Mutating a minibinder against an EVE domain protein

The target is an EVE domain-containing protein from Paenibacillaceae.

Target sequence: MSGSNYLFITKPTTWERLVKDPNKFWPVNARNSRTLSGLEKGNEIIIYLTQKSVIAGIAEVTEELKGTNKPFIIAGDIYEYYLTMNYKFILDKNHLIPMKSVLNELDITKGLKNWGAGFQRSNRRLSDSDFRLLKEKIINNFEKQSTEGTTD

Starting binder sequence: SDYEFEDPKVYAVAQLILKFRRGEKVTEGQIDDAIATLQALKAENAGSPEIVAGLSKLERASRAVKRKLQQ

Predicted starting complex, target first:
């Protein structure tokens, strides 16, 4: 079902902590819990970083959304739910994909003067074509980063 | 900010706010104690602007609860 194609939007510093978390929890607040309750094991999510305006990787859901009685508190925000992730592809700082490099190729941004307005929430849906296009670019950059690390 | 706060006092404040949001009874005295706790923690952490900012956000949420209790 294509209704599971999401872009998750977070800050670079939060992303670093999420990747390093041994439990791989992605905190979700009560407002977003209804929207994201339909995500299932195996669904893939593309990661976008604010401030730098870059695509950073792909996460795969390994457990559906759960509530917790030990909420996450991040920068004074309270998160009562979480997803559990496997970060399949993590792009390093030299292989992040600038959003500006794909603006004219994506359904969600092509033709928009103020494309940044669409990235103010913590998540948004992607069309099937946008998801596939971004995934291809992420995998290509991940392969480049792996080859460069091998030859260097 | 990347602040993640595990202090039992901060958890207690967060739980009180969540209790109110679920519609469970919260007294004005409980919320007053939570606000005082946050103010004390801000003083203790005055050298860390990121921690103070997070605690201030929780204090604003606690004060919003207090205002609703007074209605």
């Amino acid at each position: 079902m294509s209704g599971s194609n999401y872009l998750f939007i977070t800050k670079p510093t939060t992303w670093e902590r999420l990747v390093k978390d041994p439990n791989k929890f992605w905190p979700v607040n009560a407002r977003n819990s209804r929207t994201l309750s339909g995500l299932e094991k195996g669904n893939e999510i593309i990661i976008y970083l604010t401030q730098k305006s870059v695509i950073a990787g792909i996460a795969e859901v390994t457990e559906e959304l759960k509530g917790t009685n030990k909420p996450f508190i991040i920068a004074g925000d309270i998160y009562e739910y979480y997803l559990t992730m496997n970060y399949k592809f993590i792009l390093d700082k030299n292989h992040l994909i600038p959003m500006k490099s794909v603006l004219n190729e994506l359904d969600i941004t092509k033709g928009l003067k103020n494309w940044g307005a669409g990235f103010q929430r913590s998540n948004r849906r992607l069309s099937d074509s946008d998801f596939r296009l971004l995934k291809e670019k992420i995998i290509n950059n991940f392969e480049k980063q792996s080859t460069e690390g091998t030859t260097d | 900010s990347d602040y993640e706060f595990e202090d039992p006092k901060v958890y207690a404040v967060a739980q009180l706010i969540l209790k109110f949001r679920r519609g469970e009874k919260v007294t004005e005295g409980q919320i007053d104690d939570a606000i005082a706790t946050l103010q004390a923690l801000k003083a203790e952490n005055a050298g860390s602007p990121e921690i103070v900012a997070g605690l201030s956000k929780l204090e604003r949420a606690s004060r919003a609860v207090k205002r609703k209790l007074q209605q």

All structures and effects described here are computed predictions, not experimental measurements.

Q: What does L18Y/K57R do to the starting design?

A: It is predicted to be very damaging. Originally, Leu18 in the binder's first helix packs against target Pro71, Ile78 and Glu80, while Lys57 in its third helix lies against target Gly76 and forms a salt bridge with Asp77. The candidate has no reliable docked position, so neither mutation can be singled out. The starting design remains the running best.

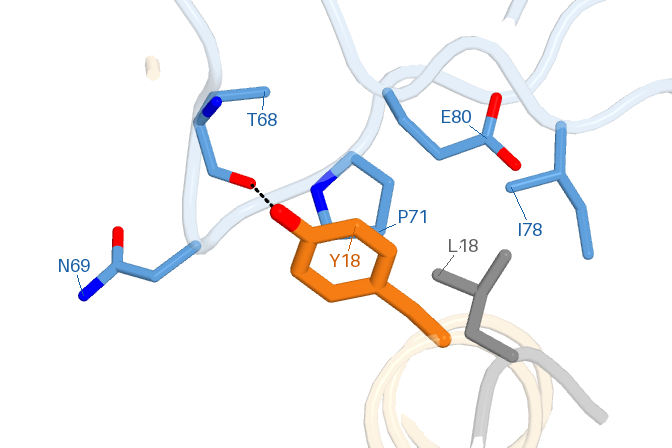
L18Y near target Pro71, Ile78 and Glu80, with the old side chain in gray, the new one in orange and target residues in blue. Throughout, dashed lines are the polar contacts of just the one model drawn; the description keeps to bonds found in a majority of the models.

Q: How does L18E/L58M fare?

A: This is a much poorer predicted binder, again without a dependable pose, and it is dropped. Both binder leucines normally touch target Ile78. Glutamate at 18 would bring a negative charge to a largely nonpolar patch beside target Glu80, a plausible source of trouble.

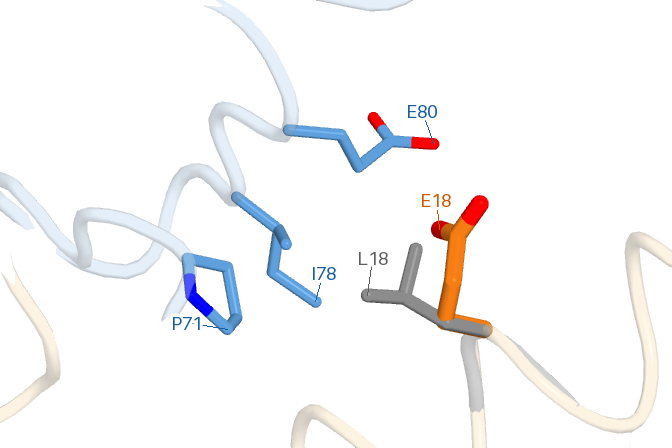
L18E, laid onto the earlier design's pose, with target Pro71, Ile78 and Glu80.

Q: What about L58M alone?

A: It is predicted to be harmless, though it brings no gain and is not kept. Like leucine, the flexible, nonpolar methionine in the third helix covers target Gly76 and Ile78, and it also reaches Ile73. This points to L18E as the likely problem in the previous pair.

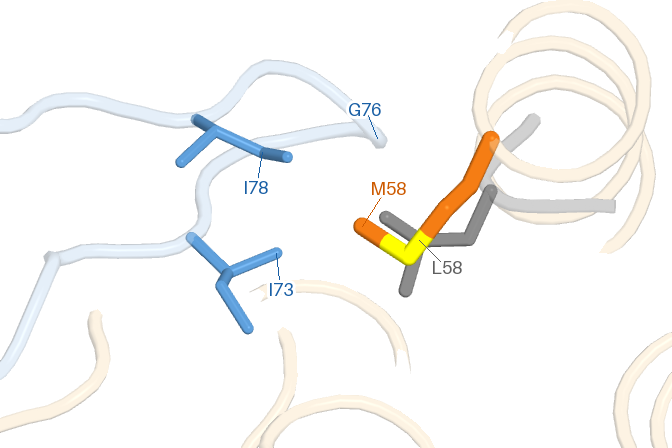
L58M with target Ile73, Gly76 and Ile78.

Q: What happens with L18F?

A: The mutation is predicted to be tolerated, and the running best stays. The ring keeps target Pro71 and Glu80 but trades Ile78 for Asn69. Among other changes, binder Arg21 pairs with target Glu80 and binder Arg22 hydrogen-bonds to Asn69, while binder Val10 loses its packing on target Ile73. Gains and losses appear to cancel.

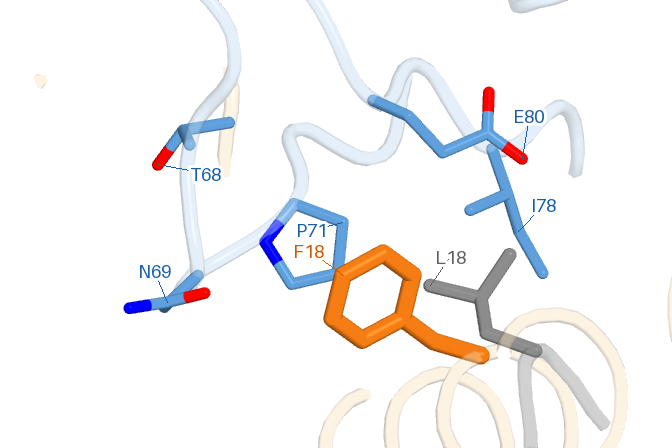
L18F with target Asn69, Pro71, Ile78 and Glu80.

Q: What is the effect of F5Y?

A: Predicted binding is essentially unchanged, and the mutation is not adopted. In the binder's N-terminal loop, either ring only grazes target Ile73, so the added hydroxyl seems to have little to act on.

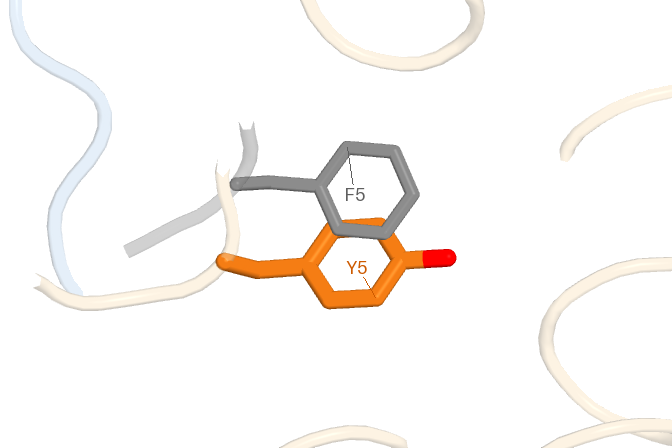
F5Y, with no target residue near enough to be drawn.

Q: How does K57H/L58K compare?

A: It is predicted to be very harmful and is discarded. No trustworthy complex emerges, but chemistry suggests possible causes in the third helix. Histidine is shorter than lysine and mostly neutral, making it a weaker partner for target Asp77, and lysine at 58 puts a charge where leucine covered target Ile78.

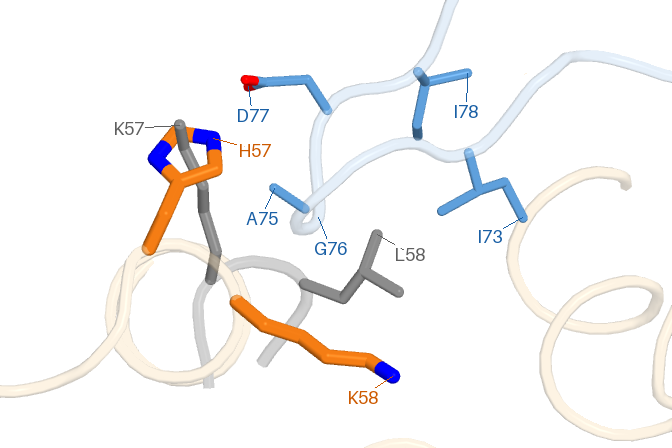
K57H/L58K, laid onto the earlier design's pose, with target Ile73, Gly76, Asp77 and Ile78.

Q: What does E50D/A61K do?

A: The pair is predicted to be helpful and becomes the running best. Both positions are in the third helix, and neither had a lasting contact with the target. Asp50 still has none, but the long, positive Lys61 forms a salt bridge with target Asp77 and a hydrogen bond to the Gly76 backbone. That is a plausible source of the gain, although A61K is not tested alone.

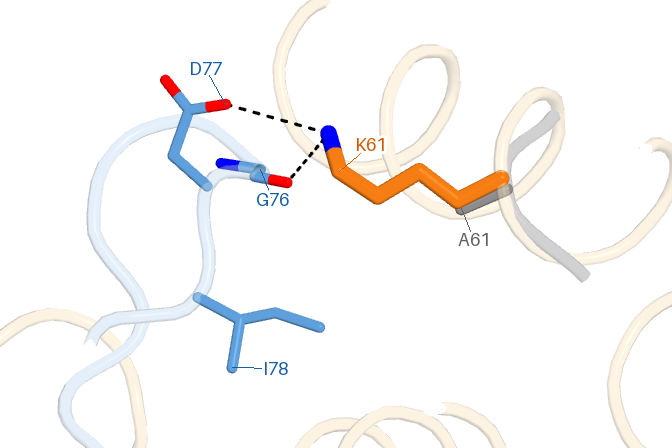
A61K with target Gly76, Asp77 and Ile78.

Q: What follows from adding E6K/G54A?

A: The result is a better predicted binder, and both mutations are carried forward. Binder loop position 6 makes no stable target contact either way. In the third helix, Gly54 only brushed target Ala75 and Gly76, whereas alanine's methyl group packs on Ala75 and may also steady the helix. Binder Asp2 gains hydrogen bonds to target Thr13 and the Thr14 backbone, while binder Tyr3 leaves target Phe72 and Ile74. The credit cannot be divided between the mutations.

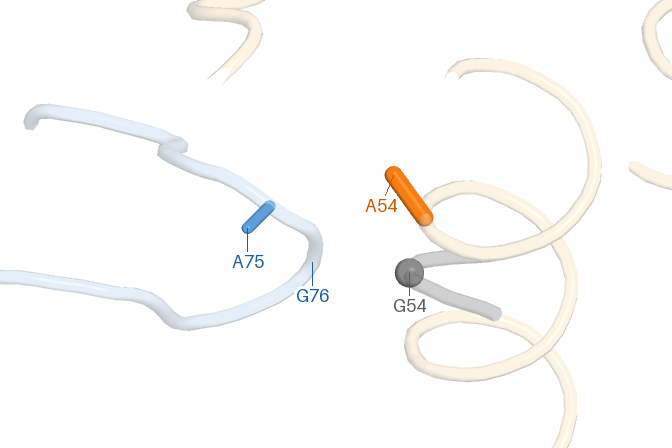
G54A with target Ala75 and Gly76.

Q: How does Y3F/E4H turn out?

A: It is predicted to be harmful and is set aside. In the binder's loop, Tyr3 made a backbone-to-backbone hydrogen bond with target Ala75, while Glu4 paired with target Arg17 and packed on Ile74. Phe3 instead lies against target Arg17, Leu18, Asp21, Phe72 and Ile74, and His4 against Phe72. Binder Asp2 also loses target Thr13 and Thr14. The new packing apparently fails to make up for the lost polar interactions.

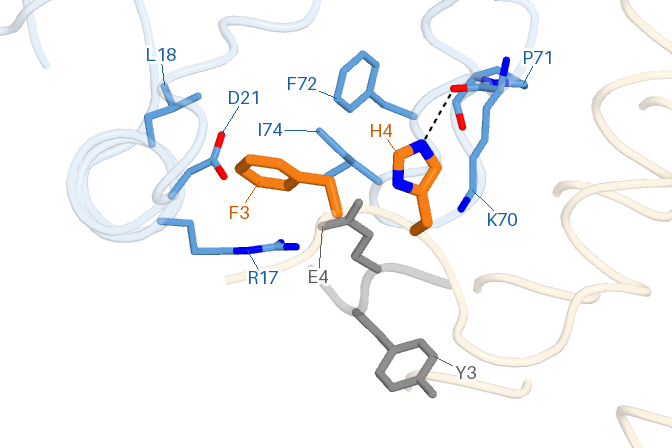
Y3F/E4H, with the old binder laid onto the new pose, near target Arg17, Phe72 and Ile74.

Q: What does V10A do?

A: It is predicted to be severely damaging, so valine stays. Val10 in the first helix packs on target Ile73, which the shorter alanine scarcely reaches. Binder Asp2 also lets go of target Thr13 and Thr14. This single mutation suggests that nonpolar cover on Ile73 matters greatly.

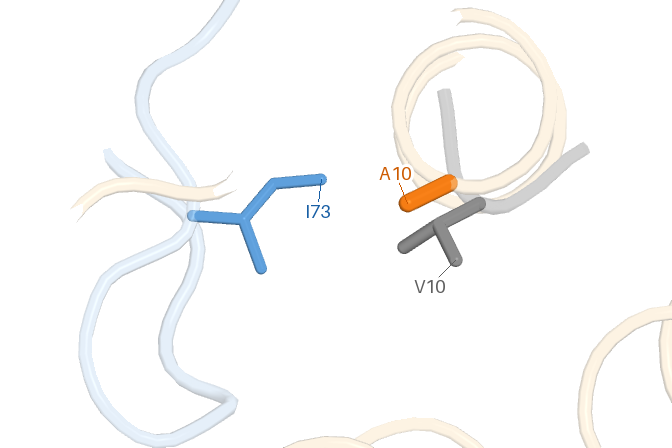
V10A with target Ile73.

Q: How does L18F/A54R fare?

A: It is a far poorer predicted binder and is not kept. Binder Phe18 again swaps target Ile78 for Asn69, and binder Arg54 still touches target Ala75. The binder shifts, however, and its Asp2 loses target Thr13 and Thr14 despite new contacts elsewhere. Since L18F was tolerated in the starting design, suspicion falls on the long, charged arginine in a spot that alanine fits.

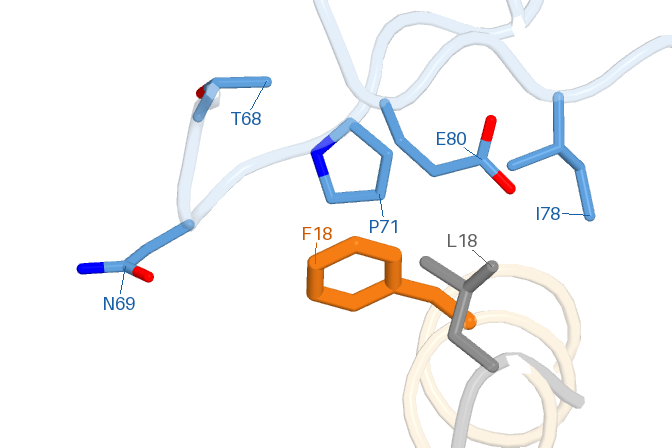
L18F with target Asn69, Pro71, Ile78 and Glu80.

Q: What comes of V10L/Y11D?

A: The pair is predicted to be harmful, leaving the running best in place. In the first helix, Leu10 preserves the packing on target Ile73. Tyr11 lay against target Lys70 and Ile73 in the running best, but Asp11 only skims Ile73, and binder Asp2 loses target Thr13 and Thr14. A short, charged side chain probably suits this nonpolar spot poorly, though leucine may contribute.

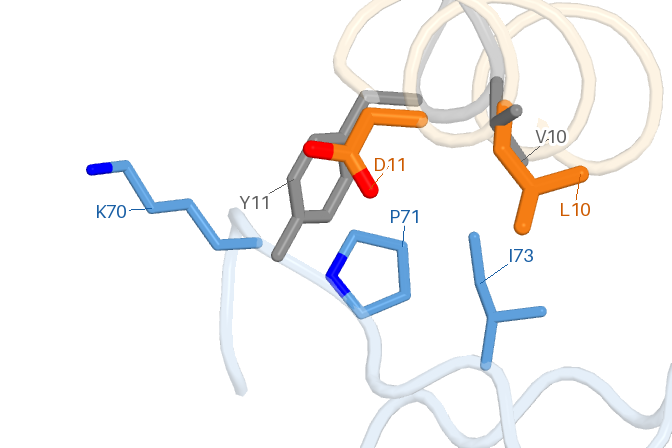
V10L/Y11D with target Lys70, Pro71 and Ile73.

Q: What about V10I/A54L?

A: The prediction is that it is highly damaging, and it is dropped. Binder Ile10 still packs on target Ile73, and binder Leu54 touches Gly76 as well as Ala75. Yet the binder's loop loses contacts: Glu4 leaves target Ile74, and Phe5 loses its packing and backbone hydrogen bond with Ile73. Extra bulk at either position may push the loop away.

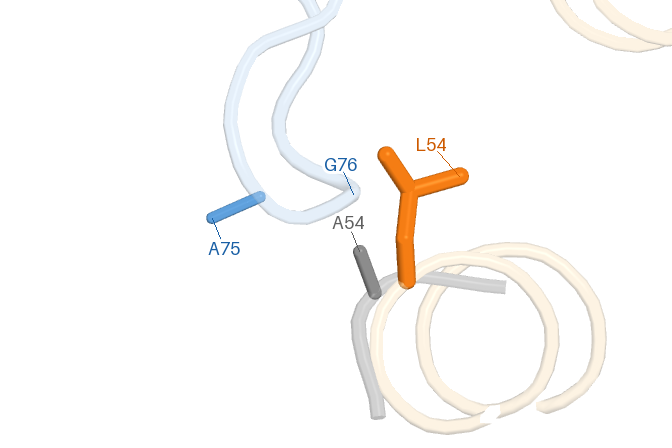
A54L with target Ala75 and Gly76.

Q: What is the effect of Y11I?

A: It is predicted to be advantageous and joins the running best. This first-helix position gives up target Lys70 but keeps Ile73. Nearby, binder Gln15 gains packing on target Pro71, while binder Asp2 loses its packing on Thr13. A compact, branched hydrophobe may fit against Ile73 better than a ring, letting the helix settle.

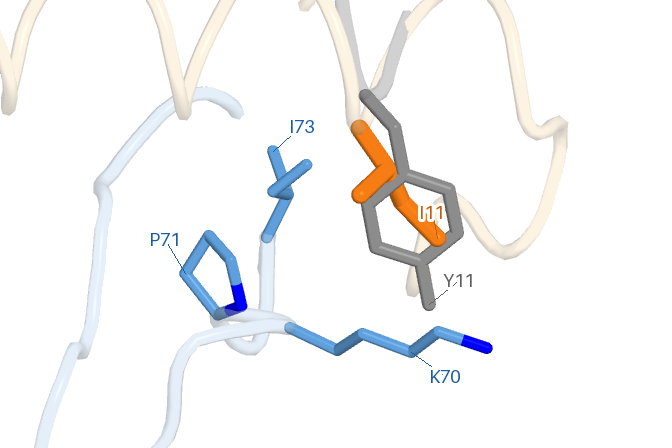
Y11I with target Lys70, Pro71 and Ile73.

Q: How does Y3W/I11W compare?

A: It is a much poorer predicted binder, and neither tryptophan is retained. Binder Trp3 packs on target Thr14, Arg17 and Ile74, but the backbone bond to Ala75 is gone. Binder Trp11 spreads across target Lys70, Pro71 and Ile73. Meanwhile binder Asp2 loses its salt bridge with target Lys11 and hydrogen bonds with Thr14 and Arg17. The large rings seem to gain surface at the cost of the loop's polar anchoring.

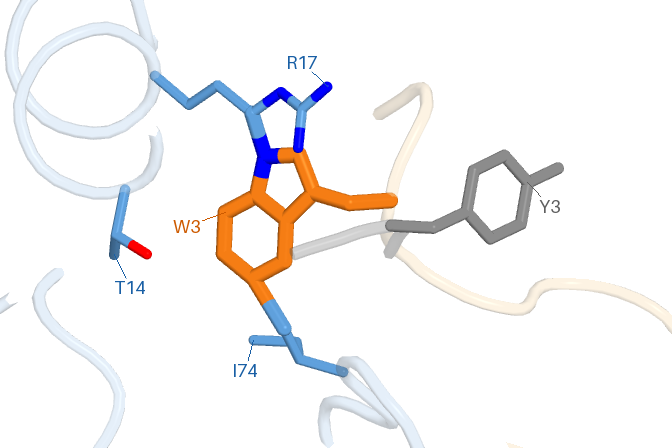
Y3W with target Thr14, Arg17 and Ile74.

Q: What happens with I17V?

A: It is predicted to be tolerated, without displacing the running best. The smaller valine in the first helix still packs on target Ile78. Binder Lys61 gains contact with Ile78, while binder Leu58 loses target Ile73 and Gly76, apparently an even trade.

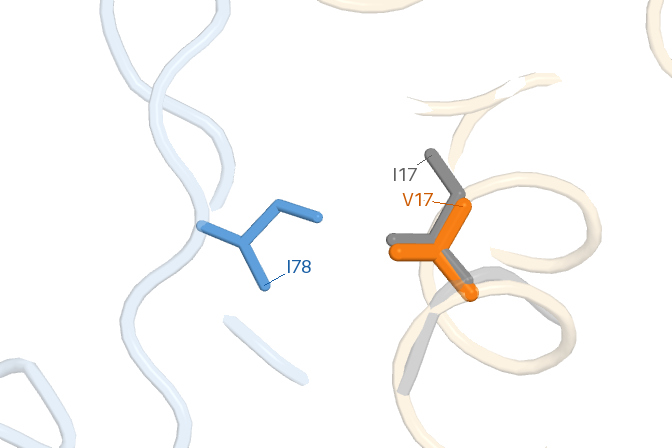
I17V with target Ile78.

Q: What does I11F/L18Q do?

A: This pair is predicted to be very harmful and is rejected. The contacts do not explain why: in the first helix, Phe11 still meets target Ile73, and Gln18 still meets Pro71, Ile78 and Glu80. Burying a polar amide where leucine sat could be costly, and the ring at 11 may also fit less well.

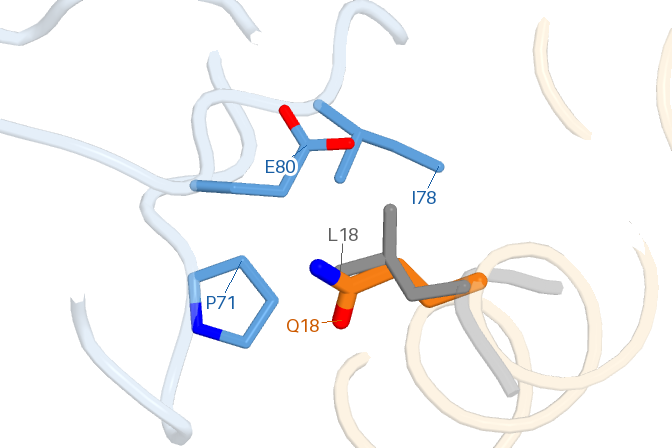
L18Q with target Pro71, Ile78 and Glu80.

Q: How does F5L/D50E turn out?

A: It is predicted to be harmless but no improvement, so it is not taken up. Binder Leu5 keeps both the packing and the backbone hydrogen bond with target Ile73, suggesting that the loop needs no ring here. Binder position 50 stays out of steady contact, and binder Asp2 loses its salt bridge with target Lys11 at no evident net cost.

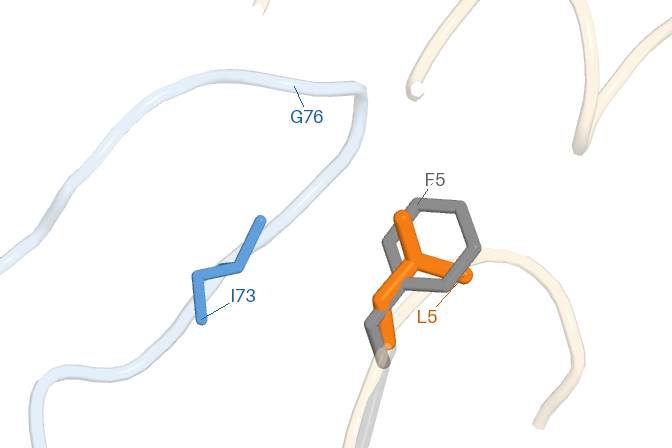
F5L with target Ile73 and Gly76.

Q: What is the effect of E4Q/S62L?

A: Predicted binding stays about level, and the running best stands. Gln4 in the binder's loop packs on target Ile74 as glutamate did, so the charge seems dispensable in this design. Position 62 in the third helix has no lasting target contact as serine or leucine.

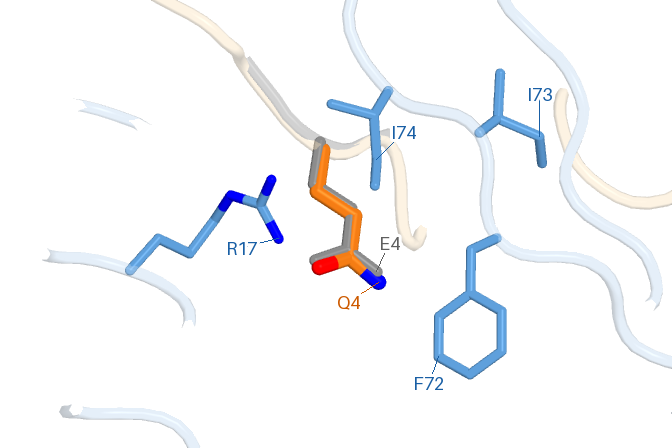
E4Q with target Arg17, Phe72, Ile73 and Ile74.

Q: Which design is best overall?

A: The one carrying E6K/Y11I/E50D/G54A/A61K. It is a far better predicted binder than the starting design, with a confidently modelled interface.

Final binder sequence: SDYEFKDPKVIAVAQLILKFRRGEKVTEGQIDDAIATLQALKAENAGSPDIVAALSKLERKSRAVKRKLQQ

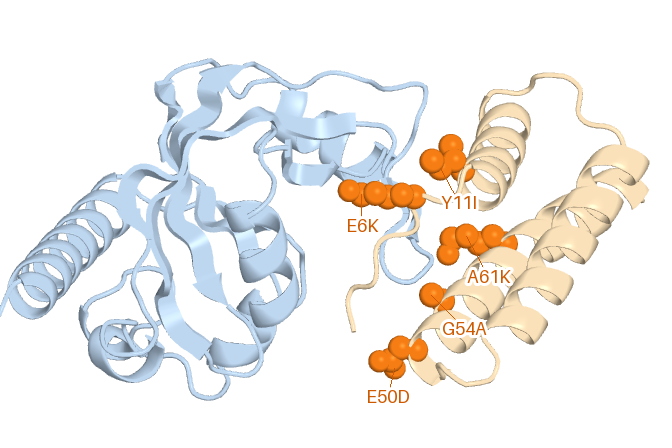
The final complex, with the target in pale blue, the binder in pale orange and the side chains that differ from the start as orange spheres.

Q: What does this target want from a binder?

A: The predictions favor well-fitted nonpolar cover over target Ile73 and Ile78. Binder Val10, Ile11, Ala14 and Leu58 meet Ile73, while Ala14, Ile17, Leu18 and Leu58 meet Ile78. Isoleucine is preferred to tyrosine at 11, and valine at 17, phenylalanine at 18 and methionine at 58 are each tolerated. Alanine suits binder position 54, against target Ala75.

Around this core, the favored design has polar anchors. Binder Lys57 and Lys61 pair with target Asp77, and binder Gln15 bonds to the Asn69 backbone. In the binder's loop, the backbones of residues 3 and 5 bond to target Ala75 and Ile73, while Asp2 engages target Lys11, Thr13, Thr14 and Arg17.

The predictions argue against shrinking binder Val10. On the less certain evidence of paired mutations, they also disfavor polar or charged residues at 18 and 58, aspartate or large rings at 11, bulk at 54, and replacing Tyr3. Extra contacts alone are no sign of improvement, since several candidates that add packing also lose the loop's hydrogen bonds and are poorer predicted binders.